Single mutations in a nanobody modelled against a YCII-related protein

Target, a YCII-related domain-containing protein from Actinomycetes: MEPALQETFLMERYWPGAGRADVATAEEHLCRAAGELSRDGIPIRIVSSTWVPADEVVLTLFEAGEEDDVLEVSRRGGYPFDRMQRVEVVTEASRRWRGYDEHVRYQAR

Starting nanobody: QVQLVESGGALVQPGGSLRLSCAASGFTLRDYGMRWYRQAPGKEREWVAGMSFRAATLSYEDSVKGRFTISRDDARNTVYLQMNSLKPEDTAVYYCNVYIGRAYWGQGTQVTVSS

Predicted structure:
């Protein structure tokens, strides 16, 4: 039996007219649904959610075994969305090493 | 290029039915969420119904629940809005909408419910 591979998925929800409270409530439902699947032994978690008010979009990054697991979270959470794509993280913005941040700022002036 | 073309709007009596169509081109319909909006004279455009990615969920504004049904035909790349038990307050121009990095809208189709 081969080990399961985890993939990364980006979920996009276009939500015109949503306010902060709407987004917060919907994300709470999404997190609860993901937690339910995880407790049932299905490997899935929400990595991050980003609300971009100017574009009226919410972007949610998932780690999951397959696309269908993310669709199930959407269904259980009552969280409609517009697009999902498998993605790969190219650069770790939070990576630390000695001197990097200082050199970058100095050179970027 | 992304295009949305609505059709099927008409004049109908209260209690009547209509089926609106939104023909999509320039993208594959099943890979995006789709929405219907309407705008009555002197009012702001309001959301009516939505179909999420791969039709995972369907949603409706409270005043149309049980009367309107959103559906799609992937082979024809078309979304539909079946409107039953129409009321005068349903009179509006109806628009379909898709988000692909930005919002795209059709030209609209006029629905008039009048005795």
């Amino acid at each position: 039996m081969e080990p399961a591979l985890q993939e990364t998925f980006l979920m996009e929800r276009y939500w015109p007219g949503a306010g902060r409270a709407d987004v917060a409530t919907a994300e709470e439902h999404l997190c609860r649904a993901a937690g339910e699947l995880s407790r049932d032994g299905i490997p899935i978690r929400i990595v991050s959610s980003t609300w971009v008010p100017a574009d009226e979009v919410v972007l949610t990054l998932f780690e999951a075994g397959e696309e269908d697991d993310v669709l199930e979270v959407s269904r259980r959470g009552g969280y409609p969305f517009d697009r999902m794509q498998r993605v790969e993280v190219v650069t770790e913005a939070s990576r630390r090493w000695r001197g990097y941040d200082e050199h970058v700022r100095y050179q970027a002036r | 290029q992304v295009q949305l073309v609505e059709s099927g709007g008409a004049l109908v009596q209260p209690g009547g039915s209509l089926r609106l169509s939104c023909a999509a081109s320039g993208f594959t319909l099943r890979d995006y969420g789709m929405r219907w909006y309407r705008q009555a004279p002197g009012k702001e455009r309001e959301w009516v119904a939505g179909m999420s990615f791969r039709a995972a969920t369907l949603s409706y504004e409270d005043s149309v629940k049980g009367r309107f049904t959103i559906s799609r035909d992937d082979a024809r790349n078309t979304v539909y809005l079946q409107m039953n038990s129409l009321k005068p307050e349903d009179t509006a121009v109806y628009y379909c909408n898709v988000y692909i990095g930005r919002a795209y809208w059709g030209q609209g189709t006029q629905v008039t419910v009048s005795s």

The site on the target comprised strand residues E12, Y14, V57 and F81 to M84, helix residues E67, L71, S74 and R75, and loop residues G78 to P80. Numbering runs sequentially along each chain, without an antibody scheme. All structures were computed, and every binding outcome is a prediction drawn from them rather than a measurement. Each variant was compared with the baseline, the best design up to that point.

The mutation S to N at position 52, in CDR2, was predicted to reduce affinity. The serine had rested against target P80, whereas the asparagine variant could not be placed reliably. Space beside the proline may be too limited for the larger amide.

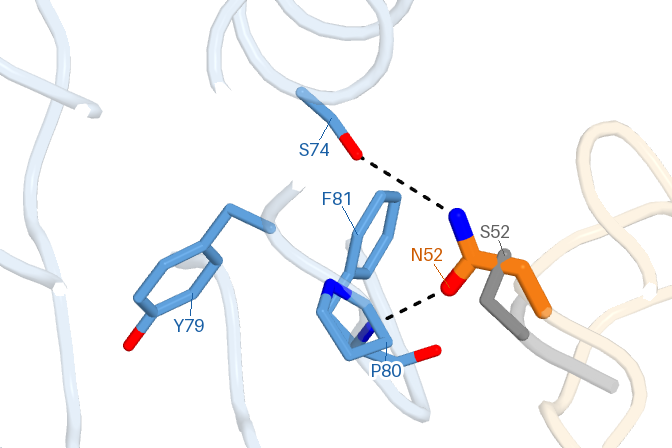
S to N at position 52 near target Y79, P80 and F81, with the old side chain gray, the new one orange and target residues blue. The close-ups each come from a single predicted structure, whose polar contacts are dashed; the text follows the consensus of the predictions, so the two can differ.

With A to V at position 103, in CDR3, predicted binding came out ahead of the baseline. Both residues packed against target Y14, and valine's extra methyl groups plausibly covered more of the aromatic ring. This variant became the baseline.

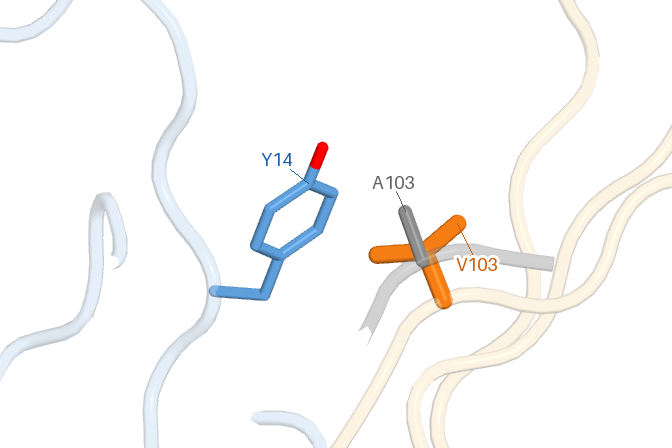
A to V at position 103 beside target Y14.

The mutation I to Y at position 100, in CDR3, was expected to leave complex formation unaffected. Isoleucine had only grazed target R83, and tyrosine made no lasting contact, suggesting that this side chain contributed little. Elsewhere, binder Y32 gained a hydrogen bond to R83 and binder F53 lost contact with target E67. I100 was kept.

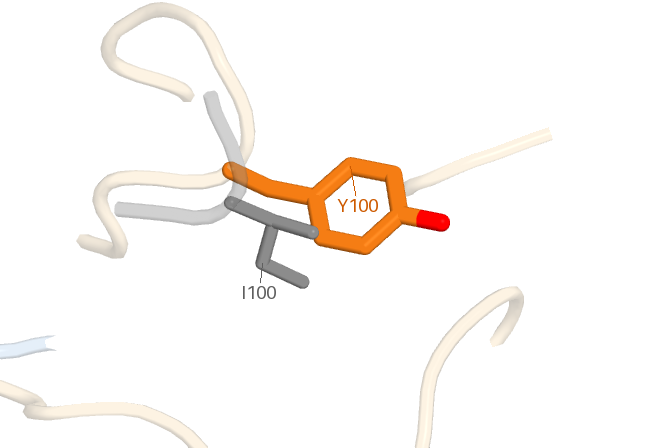
I to Y at position 100, with no target residue near enough to be drawn.

Once F to H was introduced at position 53, in CDR2, the nanobody was predicted to grip the target far more loosely. Phenylalanine had lain against target E67, L71 and the stretch from F81 to M84, with a backbone hydrogen bond to F81. The histidine variant had no dependable binding pose. Its polar ring was probably a poor match for the hydrophobic L71, F81 and M84.

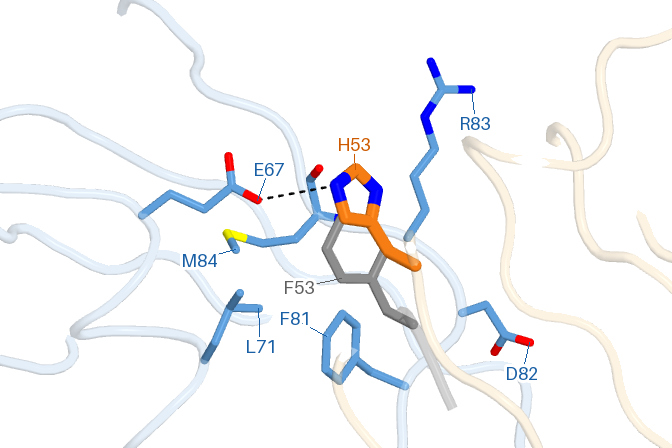
F to H at position 53 among target E67, L71, F81 and M84.

The modelled interaction was about as strong after Y to G at position 99, in CDR3. Tyrosine had hydrogen-bonded to target E12 and packed against E12, Y14, V57 and D82, while glycine only brushed Y14. However, the nanobody shifted: its Y32 hydrogen-bonded to target R83, its Y37 met P16 and its G101 backbone bonded to Y14, although its F53 left E67. These new contacts may have offset the missing ring. The baseline retained Y99.

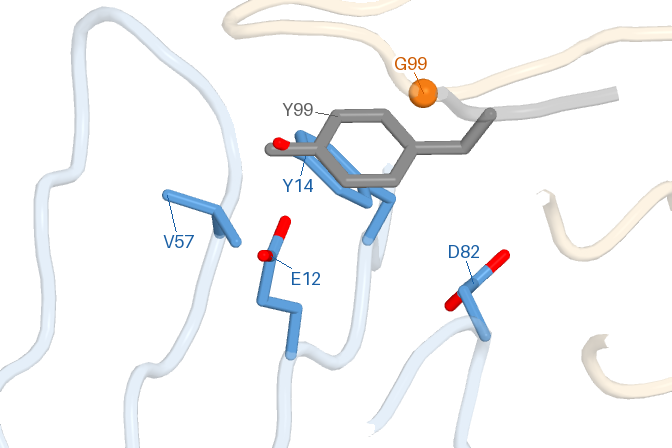
Y to G at position 99 with target E12, Y14, V57 and D82.

Relative to the baseline, F to N at position 53 was predicted to bind worse. Asparagine still touched target R83 and hydrogen-bonded to the M84 backbone, but its own backbone paired with D82 instead of F81, and the packing against L71 and F81 disappeared. Binder S52 moved from target P80 to F81, and binder R35 lost its hydrogen bond to the Y14 backbone. New contacts, including binder A56 with target L71, apparently did not make up for losing the hydrophobic side chain.

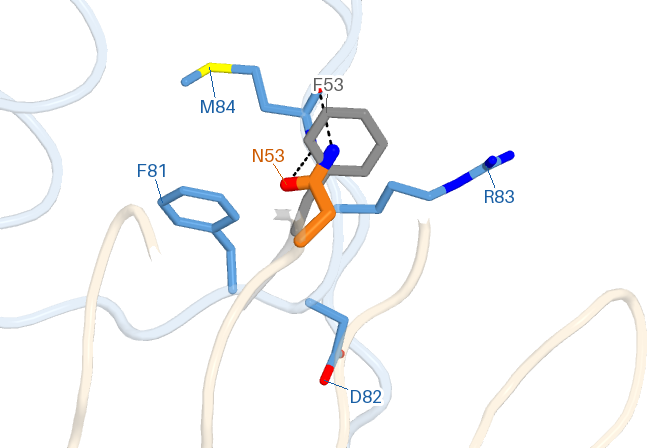
F to N at position 53 beside target F81 to M84, with the old binder laid onto the new pose.

The mutation A to V at position 56, in CDR2, was computed to be affinity-neutral. Valine packed against target L71, S74 and R75, which alanine had scarcely reached. Binder T57 also met target P80, while binder F53 lost E67. The added contact brought no net predicted gain, and A56 stayed.

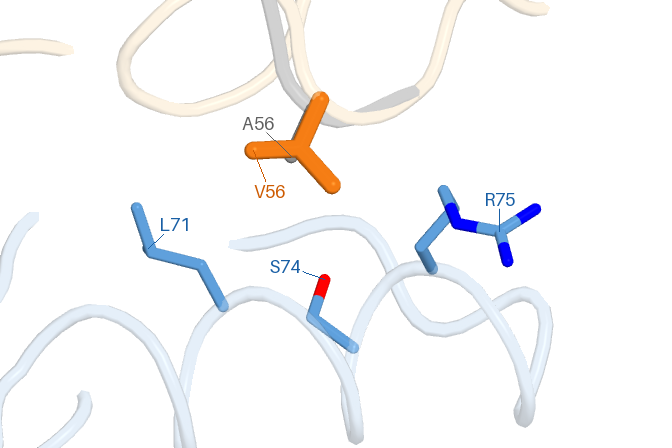
A to V at position 56 facing target L71, S74 and R75.

With Y to S at position 99, predicted binding fell far behind the baseline. No reliable pose replaced the one in which tyrosine engaged target E12, Y14, V57 and D82. Loss of the ring alone could not account for this, since glycine had been tolerated. Glycine's flexibility may have allowed a rearrangement unavailable to serine, but the contacts did not settle the question.

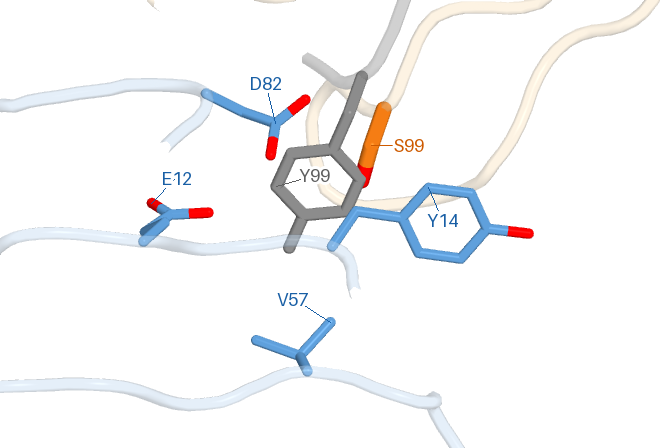
Y to S at position 99 with target E12, Y14, V57 and D82.

The mutation R to I at position 54, in CDR2, was expected to strongly disfavor complex formation. Arginine had formed a salt bridge with target E67, which an uncharged side chain cannot do, and the variant could not be docked with confidence.

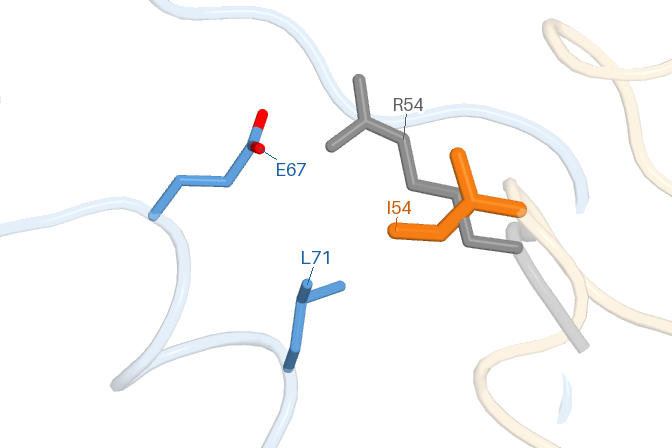
R to I at position 54 near target E67 and L71.

After R to S at position 54, the modelled grip was also much looser, again without a credible pose. Serine is polar but has neither arginine's charge nor its reach toward target E67. That both a hydrophobic and a small polar residue fared poorly pointed to the salt bridge as the important feature.

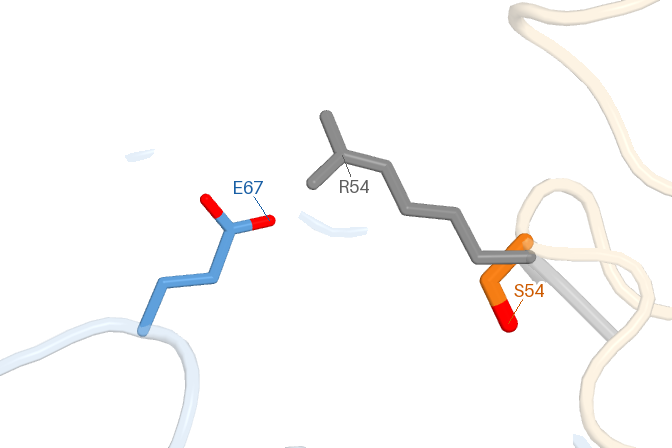
R to S at position 54 opposite target E67.

The predicted interaction suffered greatly from F to S at position 53. The variant found no secure pose, and a small hydroxyl side chain offered little to replace phenylalanine against target L71, F81 and M84. As with histidine and asparagine, polarity seemed unwelcome here.

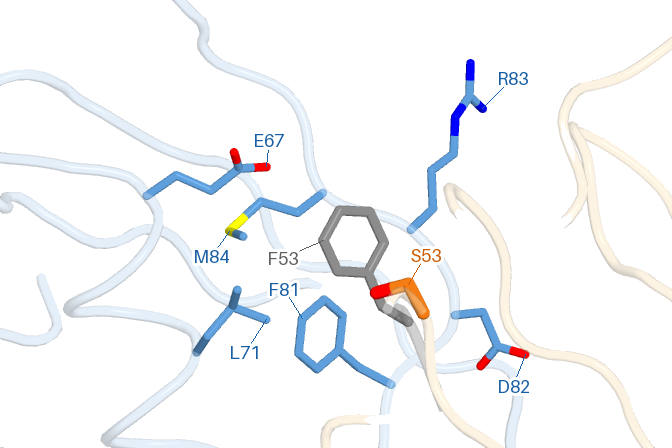
F to S at position 53 with target L71, F81 and M84, the variant laid onto the earlier design's pose.

Compared with the baseline, F to V at position 53 was predicted to bind better. Valine touched less of the target than phenylalanine but kept the backbone hydrogen bond to F81 and the packing against F81 and M84. Binder A56 gained contact with target L71, and binder Y99 lost contact with D82. The position thus appeared to need hydrophobicity more than bulk, and valine's preference for extended backbones may have suited pairing with the target strand. The mutation was carried forward.

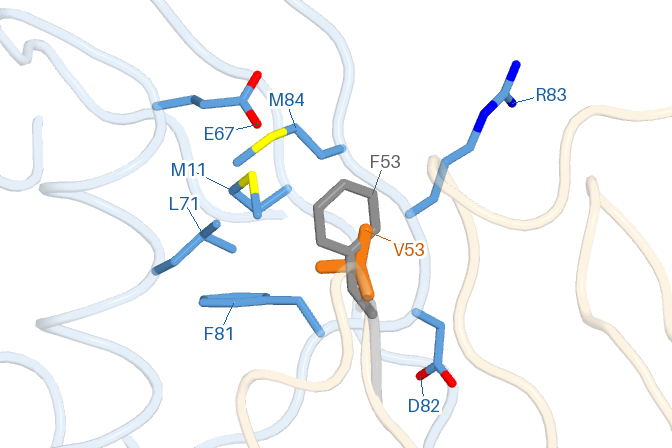
F to V at position 53 among target L71, F81 and M84.

The mutation Y to L at position 32, in CDR1, was computed to enhance affinity. Leucine kept tyrosine's packing against target R83 but gave up its hydrogen bond. Binder D31 now packed against target M84, though close to the like-charged E67, and binder V53 reached L71, while binder A56 and T57 lost L71 and R75, respectively. The smaller side chain may have let CDR1 settle closer to the strand. This became the new baseline.

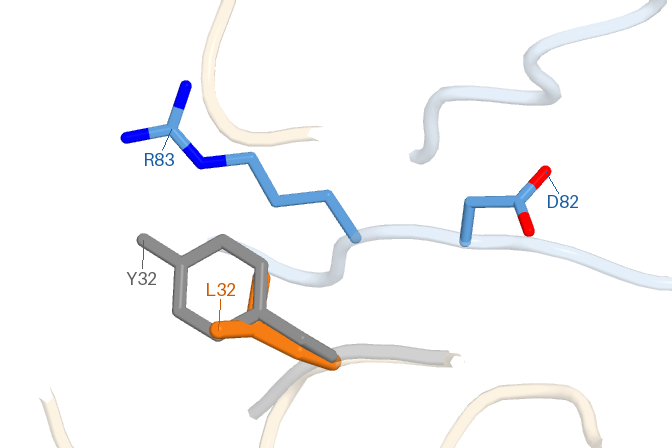
Y to L at position 32 beside target D82 and R83.

With V to P at position 53, predicted binding came out far behind the baseline. Proline still touched target F81 and D82 but lost L71, R83, M84 and the backbone hydrogen bond to F81. Binder S52 bonded to the F81 backbone instead, while binder R30 lost a salt bridge with target E67 and D31 lost a backbone bond with M84. Although nonpolar, proline lacks an amide hydrogen and constrains the chain, which probably disrupted the pairing.

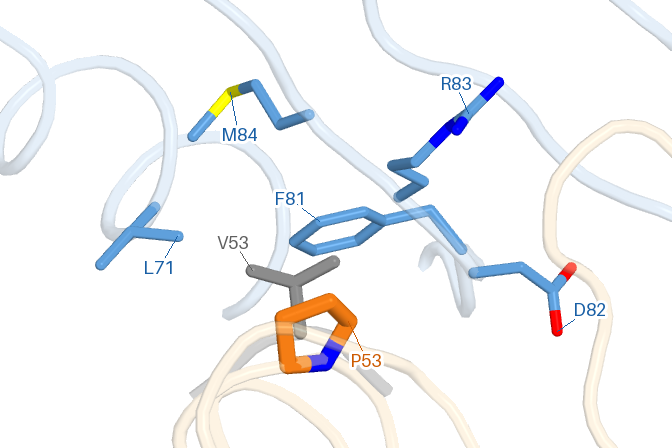
V to P at position 53 with target L71 and F81 to M84.

The mutation R to M at position 54 was expected to hinder complex formation severely. Methionine preserved the contact that arginine now made with target L71 and added M84, but the E67 salt bridge was gone. Even a long side chain that packed well could not, it seemed, stand in for the positive charge.

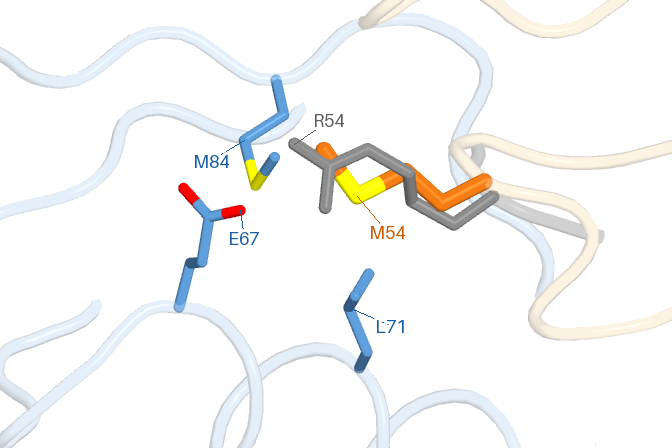
R to M at position 54 among target E67, L71 and M84.

Once T to I was made at position 57, in CDR2, the nanobody was predicted to hold the target more tightly. Threonine had contacted only target G78, whereas isoleucine spread across R75, G78, Y79 and P80. The larger, nonpolar side chain probably buried more of this helix end and loop. The baseline took on I57.

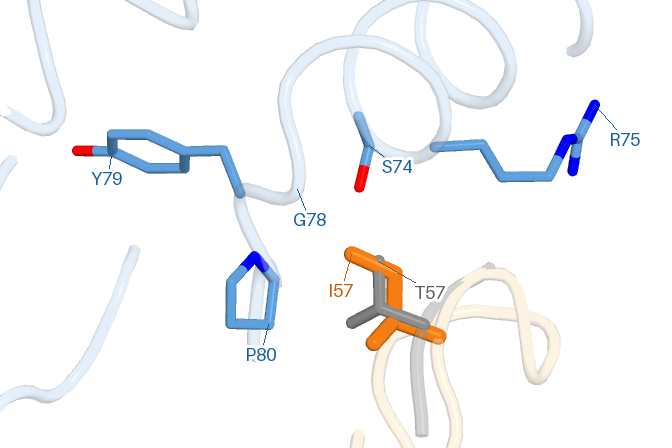
T to I at position 57 against target R75, G78, Y79 and P80.

The modelled interaction was essentially unaffected by L to I at position 32. Both isomers packed against target R83, suggesting that the branch position mattered little, although binder Y99 lost contact with target D82. L32 was retained.

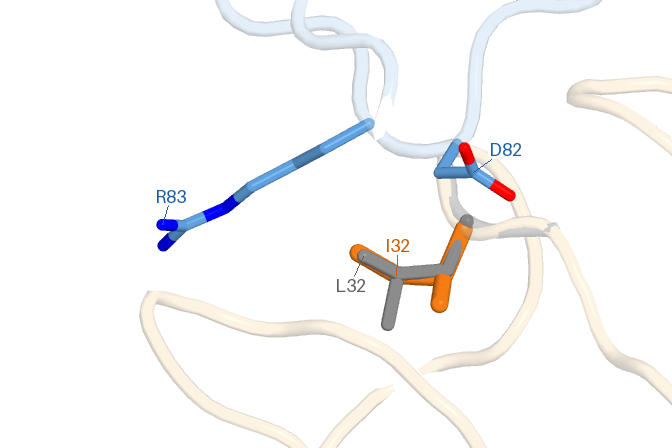
L to I at position 32 beside target D82 and R83.

The best design combined L32, V53, I57 and V103. It had a confidently modelled interface and was predicted to bind far better than the starting nanobody.

Final nanobody: QVQLVESGGALVQPGGSLRLSCAASGFTLRDLGMRWYRQAPGKEREWVAGMSVRAAILSYEDSVKGRFTISRDDARNTVYLQMNSLKPEDTAVYYCNVYIGRVYWGQGTQVTVSS

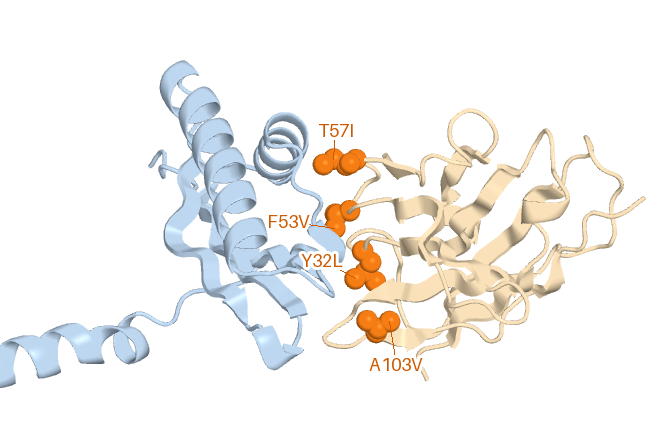
The final complex, with the target pale blue, the binder pale orange and side chains that differ from the start as orange spheres.

Overall, the predictions favored a binder that paired its backbone with the target strand, through binder positions 53, 33 and 31 against target F81, D82 and M84. Position 53 was best served by a compact hydrophobic residue, and position 54 by arginine bridging to target E67. Aliphatic side chains were favored at position 32 against target R83, at 57 against R75 to P80, and at 103 against Y14. Binder R30 and R35 supplied further salt bridges, to target E67 and D82, but were never varied. Y99 engaged target E12 and Y14, although glycine did as well in a shifted pose, and the larger residues tried at 56 and 100 offered no predicted gain. The predictions argued against polar residues or proline at 53, loss of the positive charge at 54, asparagine at 52 and serine at 99.